Designing an antibody Fv against a Clostridioides difficile protein

The target is a tetratricopeptide repeat protein from Clostridioides difficile, or possibly one domain of it.

Target sequence: MNFDGFPGYSDTTYNALDSINKSLKYLDKNDSDYKKNASNIYNLKGVILMFHKRFDEAQQYLNKALYFNKDNEDPKYNLNTIKNI

Starting Fv, with heavy (H:) and light (L:) chains each numbered sequentially: VH: DVQLQESGPSLVKPSQTLSLTCSVTGDTSKVYSWSWIRKFPGNRLEYMGFVRGSGSANYNPSLKSRISITRDTSKNQYYLDLNSVTTEDTATYYCANYQFDYWGQGTLVTVSA VL: DIVLTQSPATLSVTPGNSVSLSCRASQSVEDFLHWYQQKSHESPRLLIKYAENLESGIPSRFSGSGSGTDFTLSINSVETEDFGMYFCQQDSSLPKTFGGGTKLEIK

Predicted complex (target, then binder):
């Protein structure tokens, strides 16, 4: 397990990240909503990492979320939060 | 659209501080951090570090004791200071945004006695 | 630091033929692997983001594949404007690192 945030929450964090990775794997790249859905999932991955204070890793996923959907306001908000740290 | 331009001396003597400026124009409202990269003779690229809007910075550990990256948001300028240079610091220096979507044109700095 | 090893160092090709350029990471970078082209006297140009995503304005003859540690940039039917240096770059972890480059040259 490389996820190391909160004592007593490691299994929950692993399960959440594992579920997110499976969601990404099953996205249909031919779906017209693929980029929007991927963006939302990458943002969620970033948020989980922020919750565990892994800000450098979070920033990478939040930037990826914004790459897939430049109009997604959630990663913009979260990147602004990290910007001030 | 964002445009970046490096400026500063093209020749620096060993043991001196290399100081470069990155001037940014265009819409920067969506750019959160600014980076410096250099390209050595022989085509090797090295990430040097970045600075956030808050002024906090992250540096490549290989340069940590010698590097400072700062900013002046009122001027849309970002600065690289590299202390105690040697001839091995001769390179083309680029500024870029955090994701390397936008690059300056690069400026060659030669370190020579 | 994550080391990116690019091979071959030089690749000679006759225009019209197809090529593949390799980038191998010393540890998994997931798909945080990006490809750049740099021609003489120019700044690097982003070609492929996140292993496989072709950037706007880049010809469709370019494609990327791979994840984890092994990545490939493919160019179908190389054109004369494609000659130059190609770099992979990772931002999975800091410091960000670049590969040593592959020079694509005319045969």
């Amino acid at each position: 397990m490389n996820f190391d945030g909160f004592p007593g929450y490691s299994d929950t964090t692993y399960n959440a990240l594992d579920s997110i990775n499976k969601s990404l794997k099953y996205l249909d790249k031919n779906d017209s909503d693929y980029k929007k859905n991927a963006s939302n999932i990458y943002n969620l991955k970033g948020v989980i990492l922020m919750f565990h204070k892994r800000f450098d890793e979070a920033q990478q996923y939040l930037n990826k979320a914004l790459y897939f959907n430049k109009d997604n306001e959630d990663p913009k908000y979260n990147l602004n939060t990290i910007k001030n740290i | 659209d964002v445009q970046l331009q490096e400026s500063g001396p093209s020749l620096v003597k060993p043991s001196q501080t290399l100081s470069l400026t990155c001037s940014v124009t265009g819409d920067t409202s969506k750019v959160y951090s600014w980076s410096w990269i250099r390209k050595f003779p022989g085509n090797r690229l090295e990430y040097m570090g970045f600075v956030r809007g808050s002024g906090s910075a992250n540096y490549n550990p290989s340069l940590k004791s010698r590097i400072s990256i700062t900013r002046d948001t009122s001027k849309n300028q970002y600065y690289l200071d590299l202390n105690s240079v040697t001839t091995e610091d001769t390179a083309t220096y680029y500024c870029a945004n955090y994701q390397f979507d936008y690059w300056g044109q690069g400026t060659l700095v030669t370190v020579s006695a | 630091d994550i080391v990116l090893t690019q091979s071959p160092a030089t690749l000679s090709v006759t225009p019209g033929n197809s090529v593949s350029l390799s980038c191998r990471a010393s540890q998994s970078v997931e798909d945080f692997l990006h490809w750049y082209q740099q021609k003489s006297h120019e700044s690097p140009r982003l070609l492929i983001k996140y292993a496989e995503n072709l950037e706007s304005g880049i010809p469709s003859r370019f494609s990327g594949s791979g994840s984890g540690t092994d990545f490939t940039l493919s160019i179908n039917s190389v054109e004369t404007e494609d000659f130059g240096m190609y770099f992979c770059q990772q931002d999975s972890s800091l410091p960000k690192t670049f590969g040593g480059g592959t020079k694509l040259e005319i045969k």

All structures and binding changes here are a model's predictions, not experimental observations.

Does H:R52W + L:L94R + L:K96S leave the target more firmly bound, in the model, than the starting design does? No, about as firmly, so the start remains the incumbent. In CDR-H2, H:W52 gives up the arginine's salt bridge to the target's D56 (target residues carry no prefix) and rests against Q59, I82 and K83. In CDR-L3, L:R94 forms its own bridge to D56, which the leucine only touched, and hydrogen-bonds to Q59. L:S96 loses a marginal contact with Q60. Moving the bridge between chains may amount to an even trade.

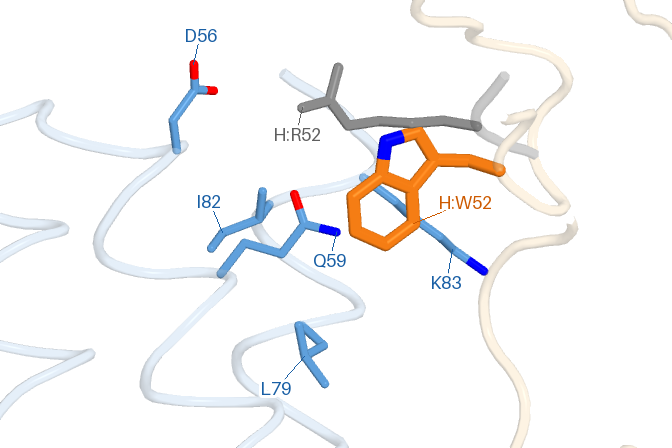
H:R52W with target D56, Q59, L79, I82 and K83; in the close-ups, old side chains are gray, new ones orange and target residues blue. Dashes in these pictures mark polar contacts in a single prediction; the text follows the consensus of the predictions, so the two can differ.

Is the H:K30L variant expected to keep, gain or lose binding? It is likely to gain, and becomes the incumbent. The lysine in CDR-H1 places a positive charge close to the target's K76. Leucine lies against K76 instead, probably relieving the repulsion while offering a nonpolar surface to that residue's long hydrocarbon stem.

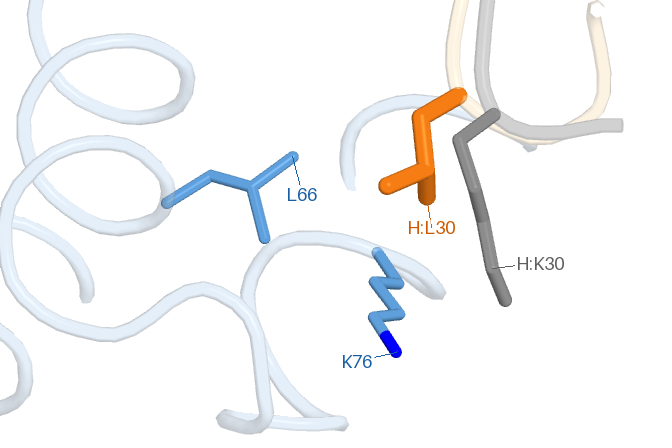
H:K30L with target L66 and K76.

How does L:E55L alter predicted recognition of the target? Recognition worsens, and the mutation is dropped. The CDR-L2 glutamate both leans on Y67 and hydrogen-bonds to it. Leucine cannot make that bond and only grazes the ring, which suggests that this spot needs a polar partner for the tyrosine hydroxyl.

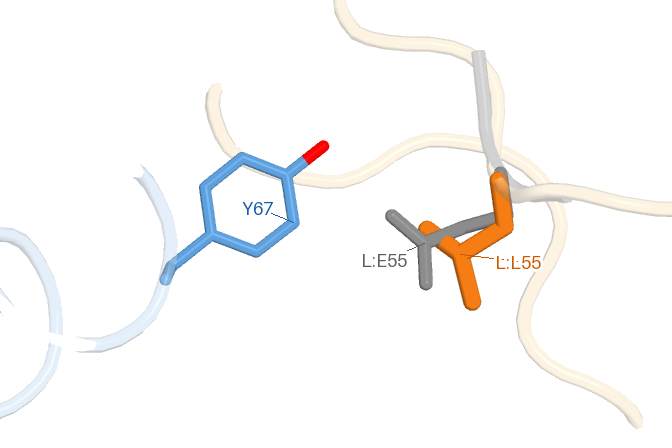
L:E55L with target Y67.

True or false: L:Y50K strengthens predicted binding. False; it gets much weaker, and the incumbent stays. This CDR-L2 tyrosine lies against K64 and Y67 and hydrogen-bonds to the K64 backbone. Lysine touches Y67 and F68 but loses K64, and the binder shifts, separating H:Y98 from Q60 and breaking the bond from L:E30 to Y61. The ring seems to help seat the Fv, and a positive charge near K64 may add to the damage.

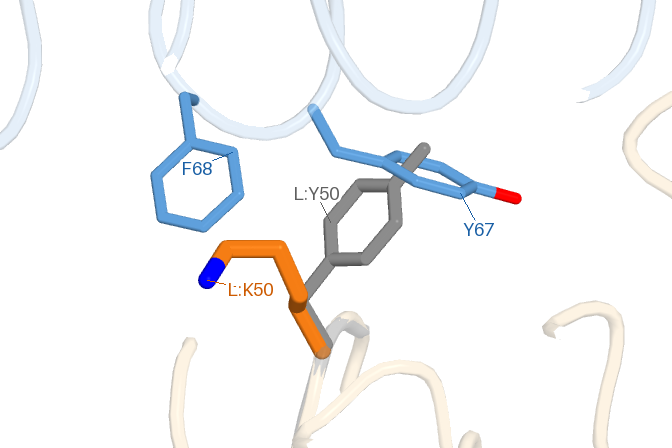
L:Y50K with target Y67 and F68, the old binder overlaid on the new pose.

Is the target predicted to be held more firmly with L:F32N? Yes, and this becomes the incumbent. The CDR-L1 phenylalanine sits against Q60, Y61 and K64, whereas the smaller asparagine hydrogen-bonds to K64. The bonds from L:E30 to Y61 and from L:Y50 to the K64 backbone disappear, but the heavy chain gains: H:F50 and H:N58 reach D56, and H:S54 reaches I85. A compact polar residue may suit K64 better and let the Fv settle more favorably.

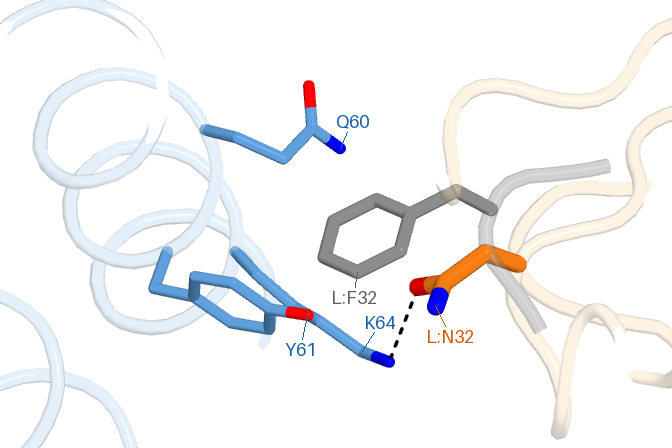
L:F32N with target Q60, Y61 and K64.

Should we expect H:G53D + H:S56H + L:N53W to keep, gain or lose binding? A gain is likely, and all three mutations enter the incumbent. In CDR-H2, H:D53 replaces glycine's backbone hydrogen bond to K83 with a salt bridge. H:H56 touches and hydrogen-bonds to D56, where the serine bonded to the I85 backbone. In CDR-L2, the asparagine contacts only Y67, while L:W53 spreads across Y34, K35, Y67 and F68, a largely aromatic patch suited to a broad ring. H:L30 also reaches L66. Each change is plausible, but none can be credited separately.

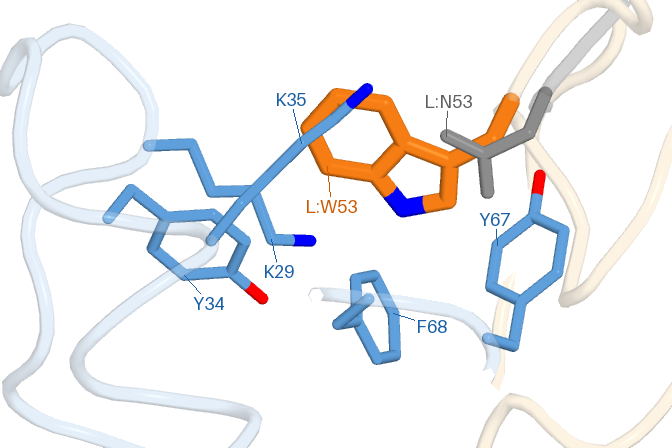
L:N53W with target K29, Y34, K35, Y67 and F68.

What does H:R52T do to recognition in the model? It is essentially unchanged, so arginine stays. By now H:R52 bridges to D56, lies along Q59, I82 and K83, and hydrogen-bonds to the I82 backbone. Threonine keeps only the K83 contact. The contacts do not explain why so much can go at no evident cost, though H:H56 and H:N58 may serve D56 well enough.

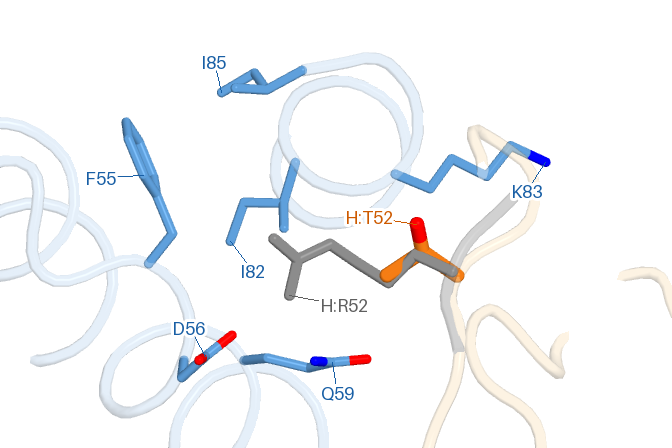
H:R52T with target F55, D56, Q59, I82, K83 and I85.

True or false: H:Y98I improves computed binding. False; it is about the same, and the incumbent stands. The CDR-H3 tyrosine covers Q59, Q60 and N63 and hydrogen-bonds to Q60, while isoleucine only brushes Q59 and N63. H:R52 picks up a bond to Q59, which may compensate, or the ring may contribute less than its central place suggests.

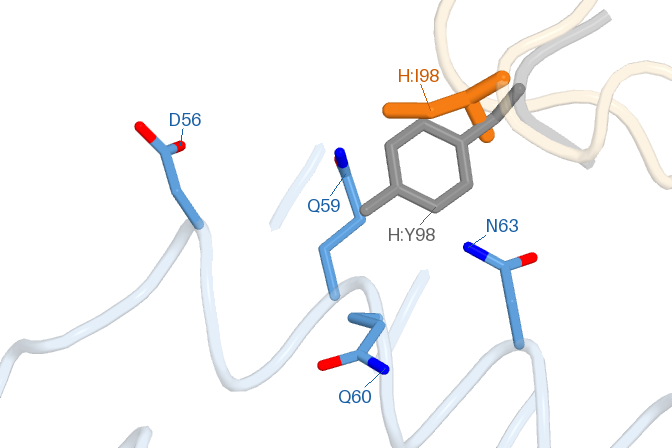
H:Y98I with target D56, Q59, Q60 and N63.

Would H:R52P + L:Y50W + L:D91T give a firmer predicted grip than the incumbent's? No, a far weaker one, and the set is discarded. H:P52 makes no lasting contact, and H:H56 loses D56 as well. L:W50 retains K64 and Y67 but not F68, which the tyrosine now also touches. In CDR-L3, L:T91 loses the aspartate's hydrogen bonds to Q60. Since threonine is tolerated at H:52, lost arginine contacts alone are an unlikely cause. Proline may distort the loop or tryptophan may fit poorly, but this round cannot separate them.

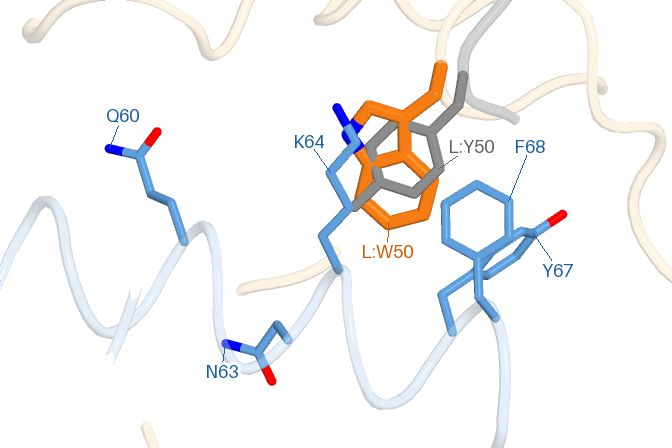
L:Y50W with target Q60, N63, K64, Y67 and F68.

Is binding expected to hold, rise or fall with H:S54T + H:Y98H + L:Y50D? It is likely to fall sharply, so none is kept. H:T54 preserves the contacts with N84 and I85 but loses a backbone bond to K83. H:H98 only skims Q59 and Q60. L:D50 gains a salt bridge to K64 but abandons Y67 and F68. Given the rounds with L:Y50K and H:Y98I, losing the L:Y50 ring is the leading suspect, although it is not isolated here.

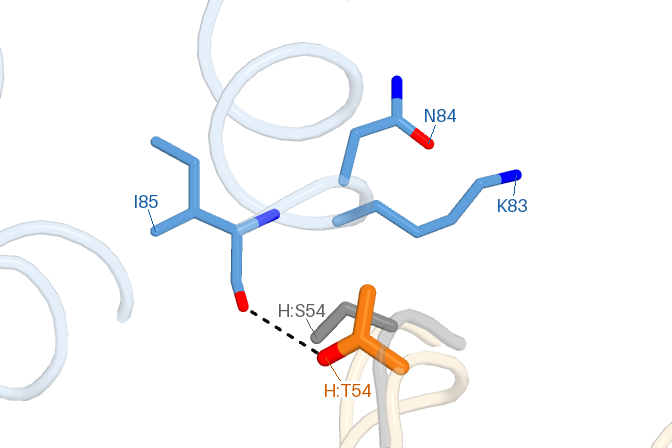
H:S54T with target K83, N84 and I85.

How does modelled recognition respond to L:D91V? It hardly changes, and aspartate stays. Valine loses the side-chain contacts with Q60 but keeps the backbone hydrogen bond, and neighboring L:S92 adds one from its own backbone. This part of CDR-L3 appears able to hold Q60 through its main chain.

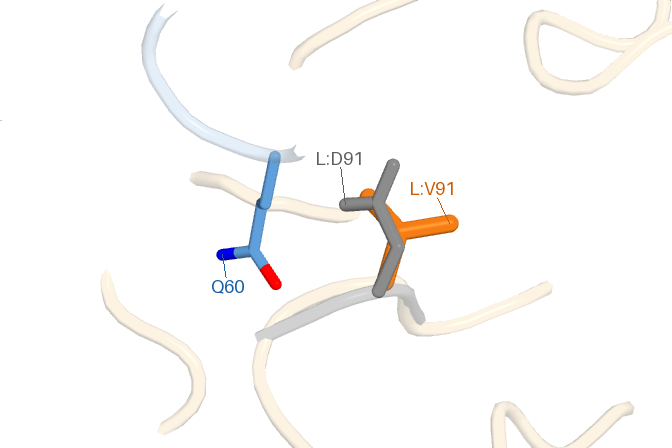
L:D91V with target Q60.

True or false: H:Y32V + H:R52H + L:Y50R is predicted to strengthen binding. False; it is far weaker, and the incumbent remains. The Fv adopts a different pose. In CDR-H1, H:V32 meets Q60, Y61 and K64 instead of the tyrosine's L79 and N80. H:H52 moves from the D56 and K83 region to Q60, N63 and K64. L:R50 leaves the aromatic patch and ends up beside the like-charged R54. No single mutation can be blamed, but once again a large loss accompanies the replacement of L:Y50.

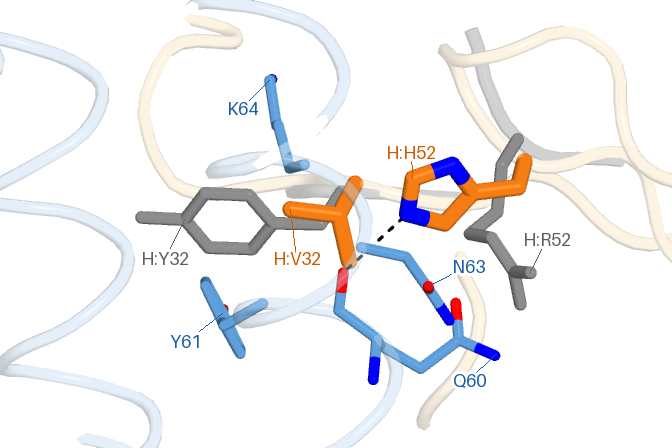
H:R52H and H:Y32V with target Q60, Y61, N63 and K64, the old binder overlaid on the new pose.

Does L:K96R tighten the computed hold on the target? No, the hold is much the same, and lysine stays. This CDR-L3 lysine is only just within reach of Q60, and arginine finds no stable partner. The position seems peripheral to binding.

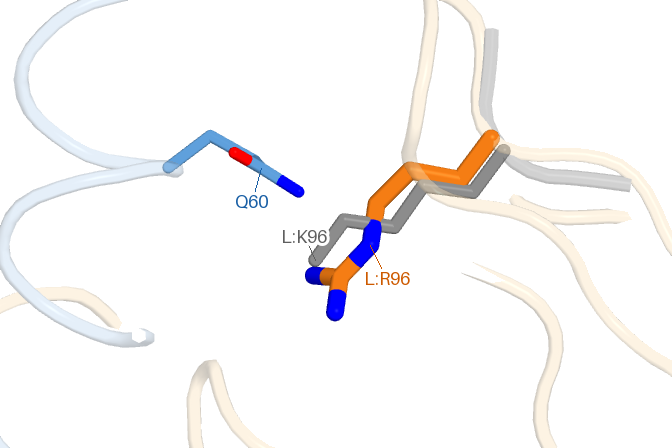
L:K96R with target Q60.

Is H:Y98D likely to keep, gain or lose binding? It is predicted to keep it, without displacing the incumbent. Aspartate gives up the ring's contacts with Q59 and Q60 and only grazes N63. Elsewhere, H:R52 bonds to Q59 and L:E30 bridges to K45, while some heavy-chain packing is lost. With both a nonpolar and an acidic replacement tolerated, H:98 looks permissive.

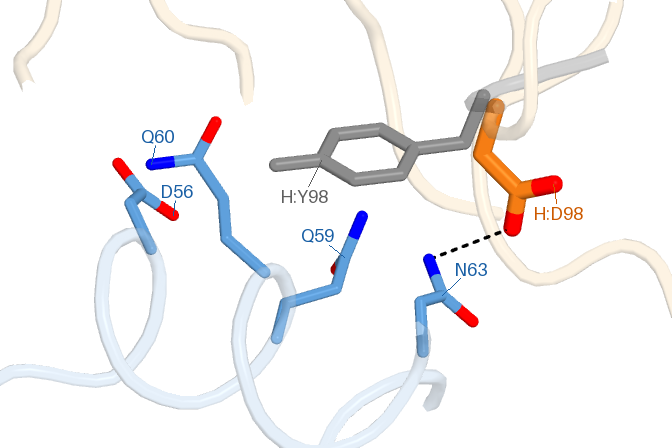
H:Y98D with target D56, Q59, Q60 and N63.

How is recognition predicted to change with H:Y32N + H:D53G + H:S54R? It stays about level, and the set is not adopted. H:N32 trades the tyrosine's contacts with L79 and N80 for faint ones with Q59 and L79. H:G53 swaps the K83 salt bridge for its original backbone bond. H:R54 holds N84 but lets go of K83 and I85, and H:H56 now touches I85. CDR-H2 seems to have several ways to hold the target's C-terminal end, though offsetting effects cannot be excluded.

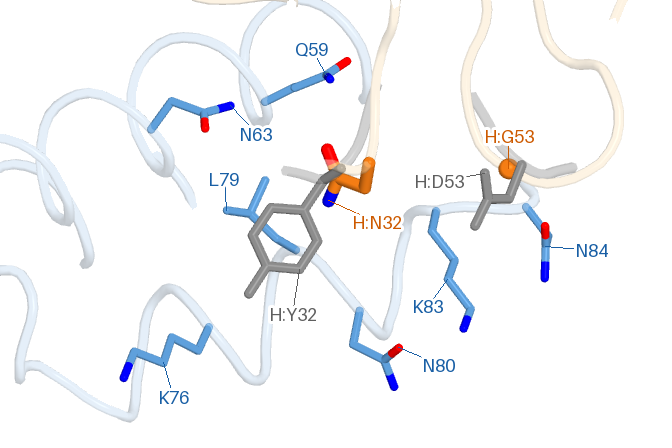
H:Y32N and H:D53G with target Q59, N63, K76, L79, N80, K83 and N84.

True or false: H:L30Y strengthens binding in the model. False; it is essentially unchanged, so leucine stays. Tyrosine still lies against K76 but loses L66. Since two quite different uncharged residues perform alike, the earlier gain probably owes more to removing the lysine's charge than to leucine's shape.

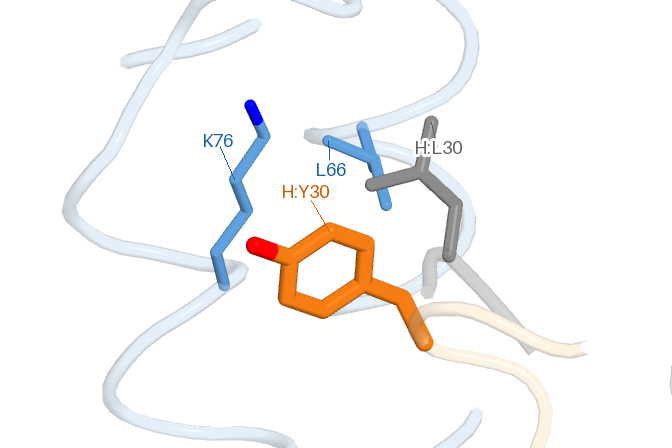
H:L30Y with target L66 and K76.

Is the target predicted to be bound more firmly with H:Y98F? No, about as firmly, and tyrosine is retained. Phenylalanine still covers Q59 and Q60 but loses N63 and, lacking the hydroxyl, the hydrogen bond to Q60. That bond appears dispensable, in line with the isoleucine and aspartate variants.

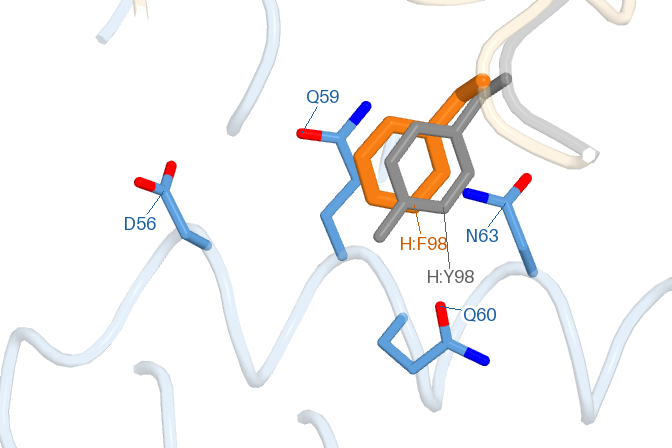
H:Y98F with target D56, Q59, Q60 and N63.

The best design overall carries H:K30L + H:G53D + H:S56H + L:F32N + L:N53W. It is predicted to bind far better than the start, and its interface is modelled with confidence.

Final sequence: VH: DVQLQESGPSLVKPSQTLSLTCSVTGDTSLVYSWSWIRKFPGNRLEYMGFVRDSGHANYNPSLKSRISITRDTSKNQYYLDLNSVTTEDTATYYCANYQFDYWGQGTLVTVSA VL: DIVLTQSPATLSVTPGNSVSLSCRASQSVEDNLHWYQQKSHESPRLLIKYAEWLESGIPSRFSGSGSGTDFTLSINSVETEDFGMYFCQQDSSLPKTFGGGTKLEIK

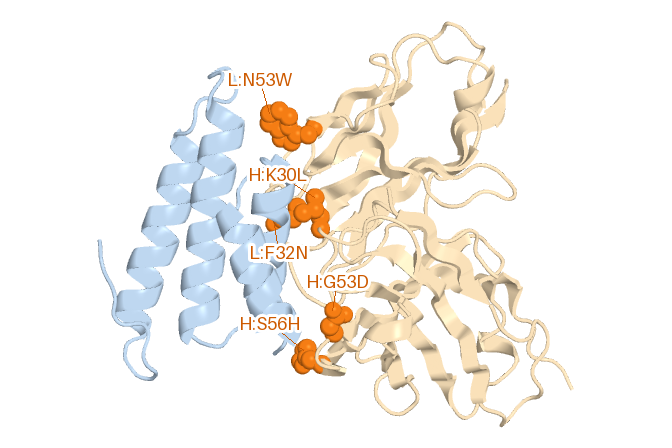
The whole final complex, with the target pale blue, the binder pale orange and the side chains that differ from the start as orange spheres.

What does this target want from a binder? The predictions most clearly favor a light chain fitted to the helical surface around K64, Y67 and F68. They favor tyrosine at L:50, a hydrogen-bonding partner for Y67 such as glutamate at L:55, and a small polar residue at L:32 facing K64, beside the salt bridge from L:D31. On the heavy chain, they favor an uncharged side chain at H:30 next to K76. Tryptophan at L:53 over the aromatic patch, aspartate at H:53 by K83 and histidine at H:56 by D56 are favored as a group, though the K83 salt bridge can be lost with little predicted effect.

H:98, L:91 and L:96 accept the substitutions tested singly, as does H:52 with threonine, so a well-connected residue is not necessarily an essential one. The predictions argue against a positive charge beside K76, against leucine in place of the glutamate bonded to Y67, and above all against replacing L:Y50: every variant that does so, alone or with other mutations, is predicted to bind far more weakly.